Editing a minibinder against a bacterial PilZ domain-containing protein

The surface this binder covers on its target, a bacterial PilZ domain-containing protein, combines a short hydrophobic helix, nearby strands and loops carrying both charges. The binder is a helical protein of 83 residues. All structures and outcomes here are computed, and none is measured in an assay.

Target: MRKRPIALPLLVHDFSHARVEAVAVGPRREVTLSVSPLVWDGGAGRYAAPVPVRFGEIENVSEVSAFFAGAPHARSELAWLRYADHPRSRPGGLFLELAFERVDVRIVVRCSRLMVGDPDPAR

Starting binder: MRRRRRRRREERREEIIEIFEELLEAAESGDDEELEEVIRELQPYIDSEEFRRLFERLMRIMGPEIREKLRELFEEVRRRRRR

Folding the sequences together gives this model.
């Protein structure tokens, strides 16, 4: 049996104008962003509790790690997180583009998985 | 008064999301029969506000090349409904 892992977490989780609170580099070329989404409460915007955004098996992990290390303050306000190419254009090939509000730079994360939120813990 | 309608709305939203996932699969594979089937599945939802909101969000999370292809497919769906 073969399950397609095409879940579209970005259709459910909107990270436009969100704030990256932390960046962690993990094993097996994993990077986790702790991202506070911008939510509207009666017409006023505020940042909700941070949500982990995990990119797994990143092909360009050195570039991604250096990107966030280079200017952490300027690269904390997302303009968007989106699919830069079709999510199924190649096996294990997600192309996620991050753009930022305060600087005119972008990075494309080339990875095999995008997971948003905490996995259900085994007890 | 929305006690039970919240659950129905969530189910409708999930149905539309699954069809969008199928649409992307069909577009990637280039299989015209799969694409025709997904277009047919979209017909009951095409005029709903829930579909409109989800489609706008889908367009926002896709880059320009994918967005253009999705727009063309959506216009085809609407064109077929008017016939």
């Amino acid at each position: 049996m073969r399950k397609r892992p095409i879940a579209l977490p970005l259709l459910v989780h909107d990270f436009s104008h969100a704030r990256v609170e932390a960046v962690a580099v993990g094993p097996r070329r994993e990077v986790t962003l702790s991202v506070s989404p911008l939510v509207w409460d009666g017409g006023a915007g505020r940042y909700a509790a941070p949500v982990p955004v995990r990119f797994g098996e990143i092909e360009n992990v050195s570039e991604v790690s250096a990107f966030f290390a280079g200017a952490p303050h300027a690269r904390s306000e997302l303009a968007w997180l989106r699919y830069a190419d079709h999510p199924r254009s190649r096996p294990g090939g997600l192309f996620l583009e991050l753009a930022f509000e305060r600087v005119d730079v972008r990075i494309v994360v080339r990875c095999s998985r995008l997971m948003v939120g905490d996995p259900d813990p085994a007890r | 008064m929305r006690r039970r309608r919240r659950r129905r709305r969530e189910e409708r939203r999930e149905e539309i999301i699954e069809i969008f996932e199928e649409l992307l699969e069909a577009a990637e594979s280039g299989d015209d029969e799969e694409l025709e089937e997904v277009i047919r599945e979209l017909q009951p939802y095409i005029d709903s506000e829930e579909f409109r909101r989800l489609f706008e969000r889908l367009m926002r999370i896709m880059g320009p090349e994918i967005r253009e292809k999705l727009r063309e497919l959506f216009e085809e769906v609407r064109r077929r409904r008017r016939r």

1. What does I17->L do in the binder's first helix, where isoleucine rests against target L11? The mutant comes out about level with the starting design in the prediction, and the edit is dropped. Its position on the target is uncertain, so leucine's contacts cannot be judged.

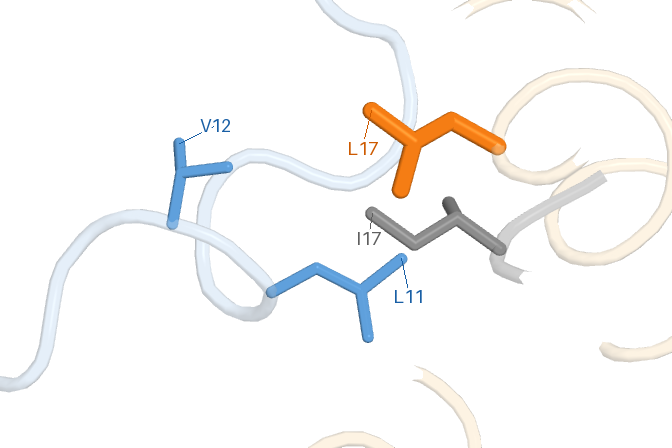
I17->L beside target L11 and V12, with the old side chain gray, the new one orange and target residues blue. Only one of the repeated predictions is pictured each time, with dashes for its possible hydrogen bonds; some don't hold up in repeat predictions, and the text doesn't count them.

2. Does E41->D matter, at a second-helix position with no lasting target contact? This mutant comes out ahead in the prediction and becomes the best design so far. The shorter aspartate also stays clear of the target, so contacts do not explain the gain.

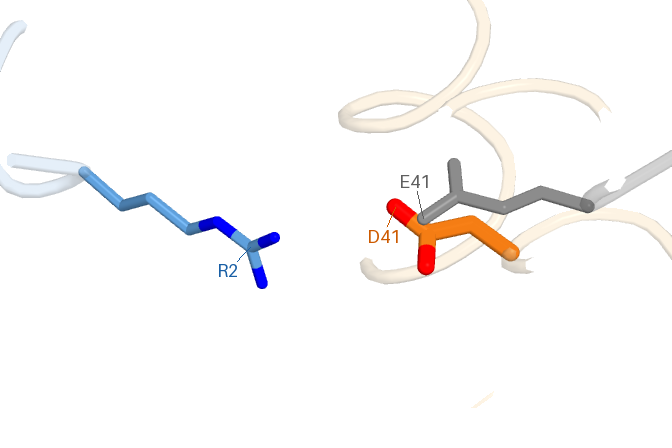
E41->D, shown with target R2.

3. How do L24->Q and R57->A fare together? Binder L24, in the first helix, touches target L8 and H86. Binder R57, in the third, lies against target L11 and D14 and hydrogen-bonds to the backbone of L10 and H13. The prediction puts the mutant far behind, with no reliable placement. Burying polar glutamine or losing arginine's hydrogen bonds could each be responsible.

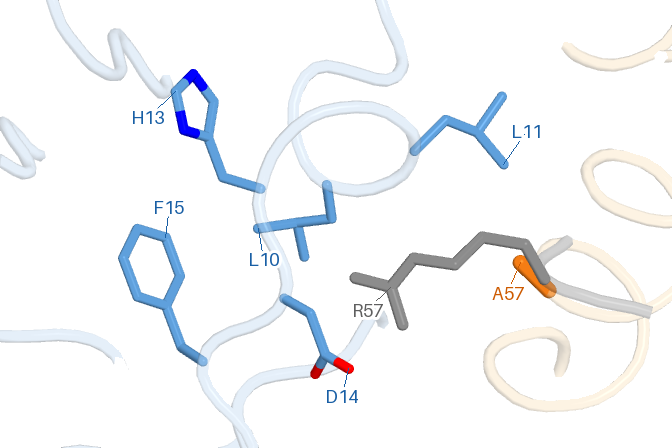
R57->A, laid onto the earlier design's pose, with target L10, L11, H13 and D14.

4. What about E28->R with E34->D? Binder E28, in the first helix, meets target H86 and R88, while E34, in the second, has no regular partner. The pair comes out ahead in the prediction and is kept. Arginine touches the same residues, now with its positive charge near target R88, and binder E25 loses its salt bridge to R88. D34 stays away from the target. These contacts offer no clear explanation, and neither edit can be credited alone.

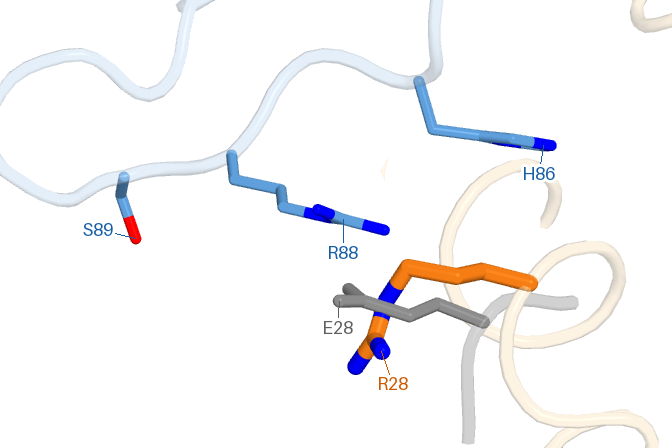
E28->R near target H86, R88 and S89.

5. What follows from I61->T with R67->K? Binder I61, in the third helix, nestles against target L10, L11 and Y83 and shares a backbone hydrogen bond with Y83. Binder R67, in the fourth, sits near the like-charged target R82. The mutant falls far behind in the prediction and cannot be placed with confidence. Lysine preserves the charge, so threonine's hydroxyl in a greasy site is the likelier, though unproven, cause.

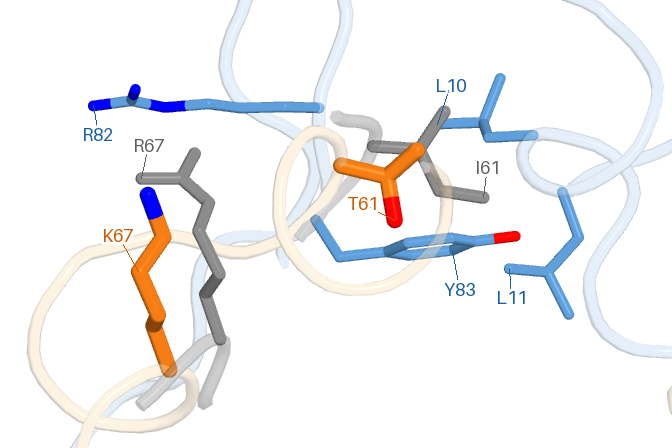
I61->T and R67->K with target L10, L11, R82 and Y83.

6. What does E21->G change, where the first-helix glutamate only grazes target P5, I6 and A7? The predicted standing hardly moves, and the edit is not kept. Glycine still brushes target I6, and the glutamate apparently contributes little in this pose.

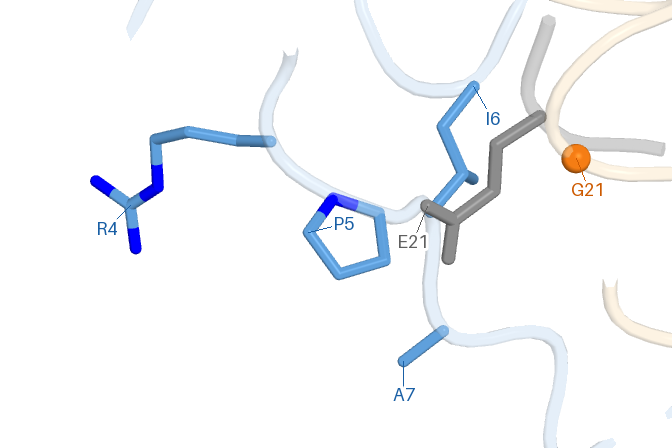
E21->G beside target P5, I6 and A7.

7. How does M62->I work out in the loop after the binder's third helix, where methionine leans on target Y83? It comes out behind in the prediction. Isoleucine only skims target Y83 and P87, and its branching next to the backbone may suit this turn poorly.

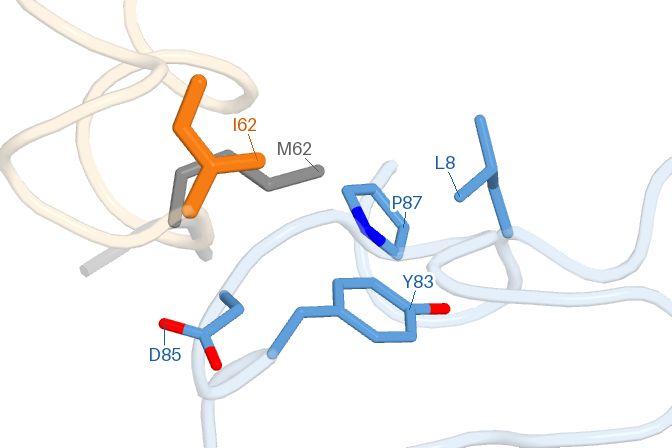
M62->I near target Y83 and P87.

8. What happens with I61->Y, at the binder residue lodged against target L10, L11 and Y83? This mutant lands far behind in the prediction, with no dependable arrangement on the target. The large ring probably cannot fit the space isoleucine fills.

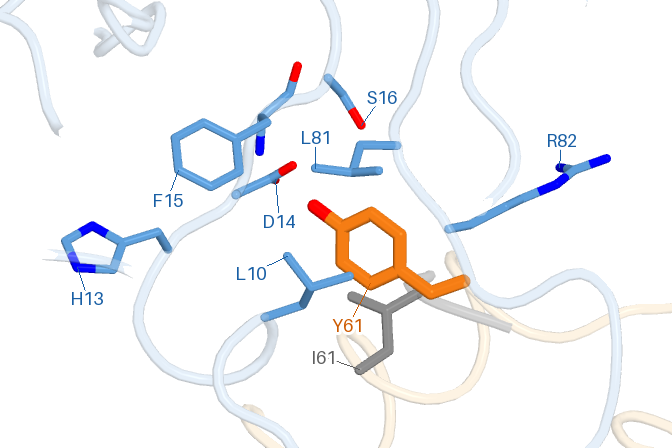
I61->Y, laid onto the earlier design's pose, with target L10, H13, F15 and R82.

9. And I61->V, replacing that same isoleucine against target L10, L11 and Y83? The prediction places it behind, though less so than tyrosine. Valine retains target L10, Y83 and the backbone bond but loses L11, and binder R28 slips off target H86. One carbon shorter, valine seems to underfill the site.

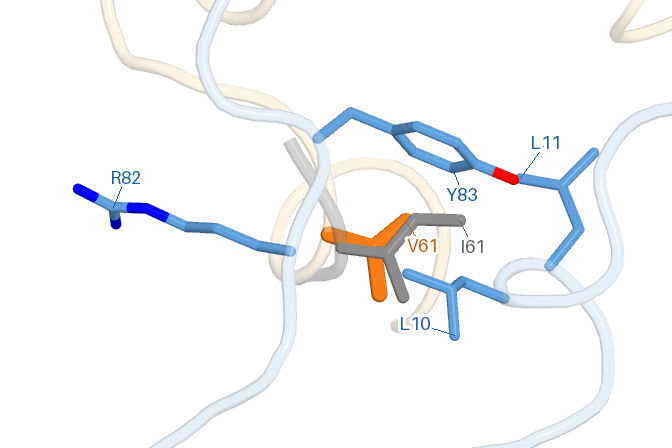
I61->V with target L10, L11 and Y83.

10. What do E18->L and E21->G do together in the first helix? Binder E18 has no consistent partner, and E21 lightly meets target P5, I6 and A7. The mutant comes out roughly even in the prediction and is set aside. Leucine grazes target P5 and glycine grazes I6, probably too lightly to matter.

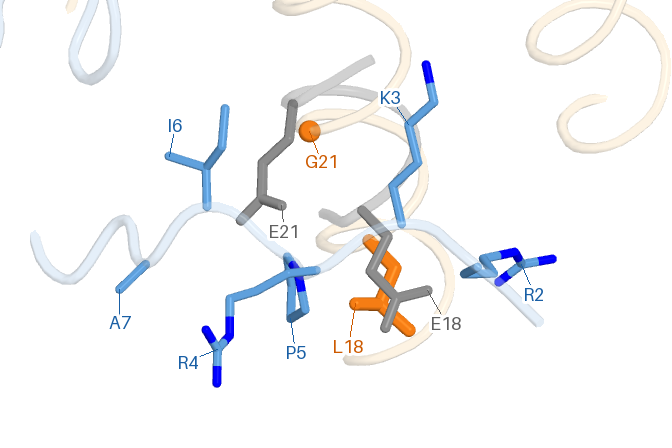
E18->L and E21->G along target R4, P5, I6 and A7.

11. What comes of G63->W, where the binder's loop glycine makes a backbone hydrogen bond with target Y83? The mutant trails in the prediction. Tryptophan lies against target Y83, A84 and D85, but the backbone bond disappears and the binder shifts. Binder R28 loses target H86, and binder I66 loses D85 and H86. The bulk likely prevents the backbones from meeting closely.

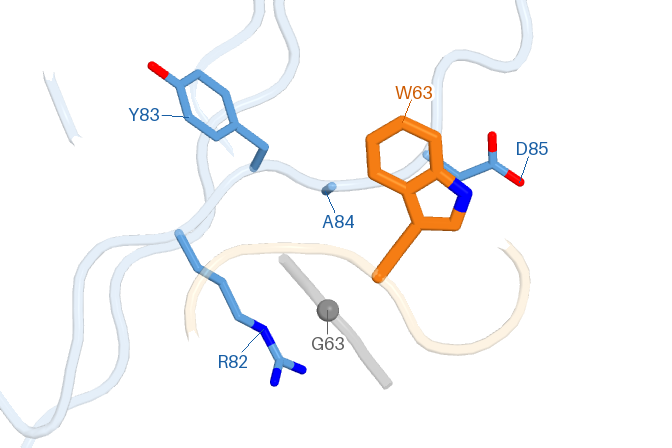
G63->W beside target Y83, A84 and D85.

12. What is the effect of L24->F, where the first-helix leucine touches target L8? It comes out ahead in the prediction and becomes the best design so far. Phenylalanine reaches target L8, Y83 and L94, suggesting that the ring fills spare hydrophobic space. The binder shifts, bringing its E22 and E25 against target P5 and letting its E21 hydrogen-bond to the backbone of target L8. Binder R28 and I66 no longer rest against target H86.

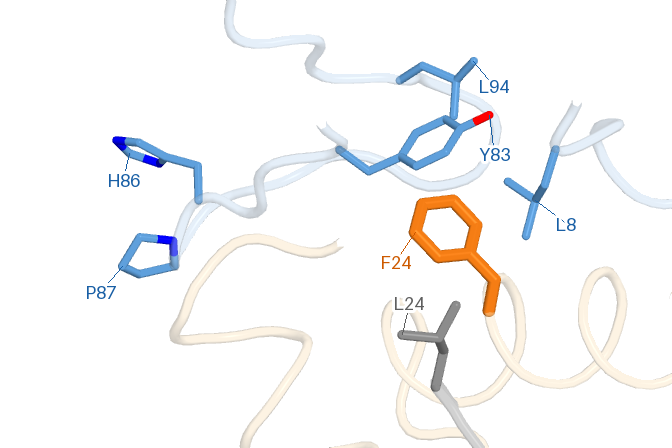
L24->F among target L8, Y83, H86 and L94.

13. How do A26->S and M62->L turn out? Binder A26, in the first helix, makes no stable target contact, while M62 leans on target Y83. The prediction puts this mutant ahead, and both edits carry forward. Serine finds no partner and leucine only brushes target Y83. Binder E65 and I66 gain backbone hydrogen bonds to target D85, while I66's packing and binder K69's salt bridge with D85 disappear. Leucine, branched farther out than isoleucine, may let the loop settle better, but its share cannot be separated from serine's.

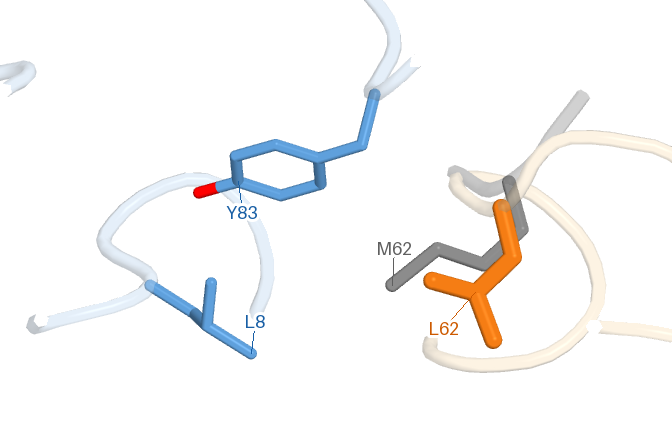
M62->L with target L8 and Y83.

14. Does S29->E make a difference, at a first-helix position with no lasting target contact? It comes out behind in the prediction. Glutamate finds no partner either, yet binder E21, E22 and E25 all lose target P5. The effect appears indirect, and its cause is unclear.

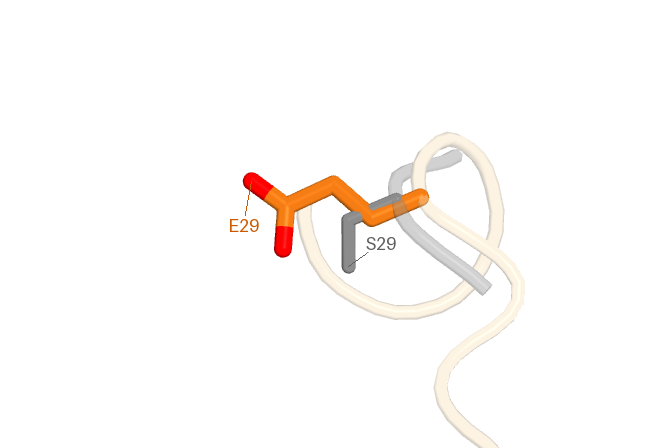
S29->E, with no target residue close enough to draw.

15. What about R28->V with G63->D? Binder R28 now hydrogen-bonds to target H86 and the backbone of G93, and binder G63 bonds to the backbone of target Y83. The pair ends up far behind in the prediction. Valine only grazes target H86 and R88. Aspartate keeps the Y83 bond and touches target A84. Binder I66 settles against target A84 and D85, but it and E65 lose their backbone bonds to D85. Losing arginine's bonds and crowding the loop could both contribute.

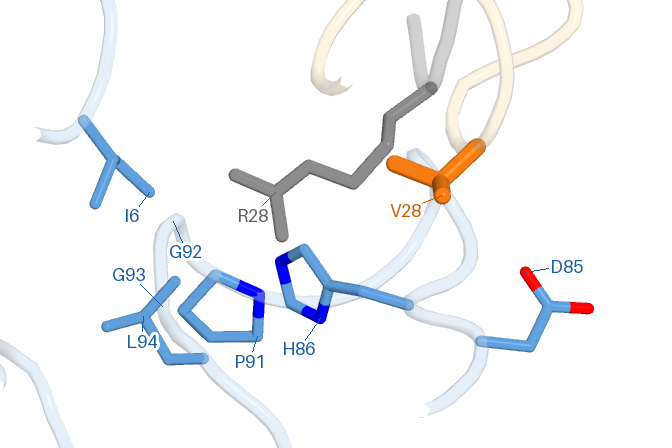
R28->V near target H86, P91, G92 and G93.

16. How does E21->G fare alongside G63->D? Binder E21 now lies against target P5, A7 and L8 and bonds to L8's backbone, while G63 bonds to target Y83. In the prediction, the mutant comes out far behind. Glycine just skims target A7 and L8. Aspartate keeps the Y83 bond, touches A84 and bonds to D85's backbone. The binder shifts: its I17 meets target L11, its E22 and E25 leave P5, and its E65 loses the D85 bond. E21 may matter more in this pose, though both mutants carrying G63->D fare poorly and neither isolates it.

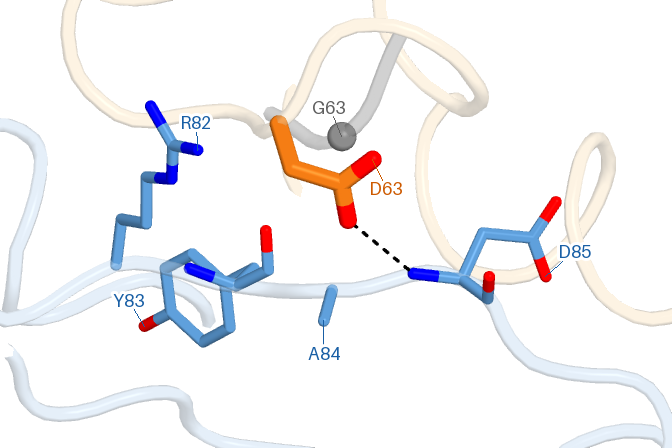
G63->D beside target Y83, A84 and D85.

17. What results from E25->A with E65->R? Binder E25, in the first helix, touches target P5 and I6. Binder E65, in the fourth, lies against the like-charged target D85 and makes a backbone bond to it. The mutant comes out about level in the prediction and is not adopted. Alanine retains target I6, and arginine keeps the D85 contacts without the repulsion. Binder I17 gains target L11, and binder E21 gains packing and a backbone bond with I6. Either the changes offset each other or these side chains matter little.

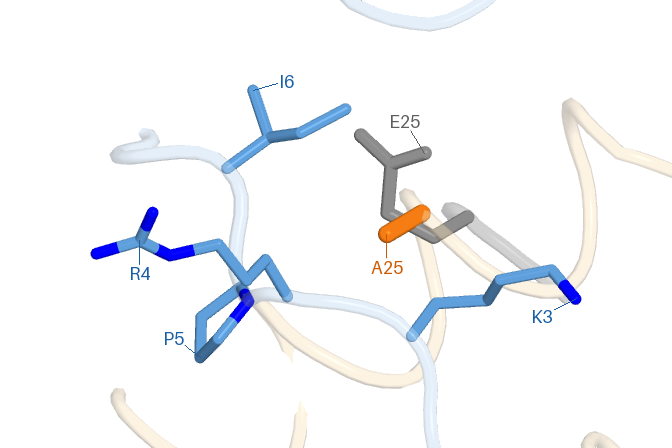
E25->A near target R4, P5 and I6.

The best design overall is mutant 13, carrying L24->F, A26->S, E28->R, E34->D, E41->D and M62->L. It comes out far ahead of the start in the prediction, with a confidently modelled interface.

Final binder: MRRRRRRRREERREEIIEIFEELFESARSGDDEDLEEVIRDLQPYIDSEEFRRLFERLMRILGPEIREKLRELFEEVRRRRRR

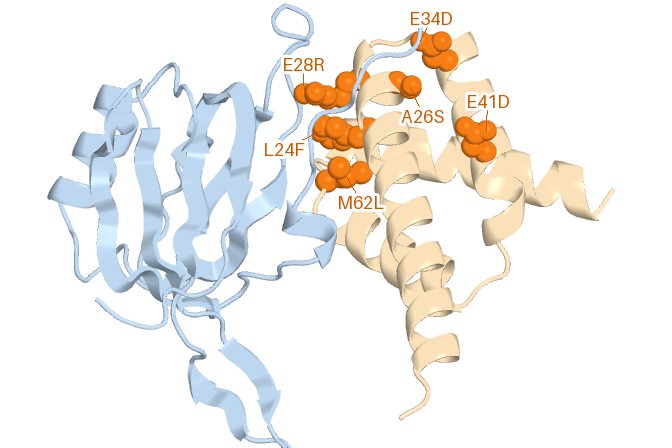
The final complex, with the target pale blue, the binder pale orange and side chains that differ from the start as orange spheres.

What does this target want from a binder? The predictions favor closely fitted hydrophobic side chains: phenylalanine at binder position 24 against target L8 and L94, and isoleucine at 61 against target L10, L11 and Y83. Binder F20 and L58 also cover target L11. Glycine at 63 suits the close backbone approach to target Y83, with leucine beside it at 62 and binder 65 and 66 making backbone bonds to target D85.

Around this core, the favored design has long polar side chains. Binder R57 bonds to the backbone of target L10 and H13 and forms a salt bridge with D14, binder R28 bonds to target H86 and G93, and binder E21 reaches the backbone of target L8. Evidence for keeping these comes only from paired edits.

The predictions disfavor tyrosine or valine at binder position 61, isoleucine at 62, tryptophan at 63 and glutamate at 29. Glutamine at 24, threonine at 61 and aspartate at 63 are also suspect, though none is tried alone.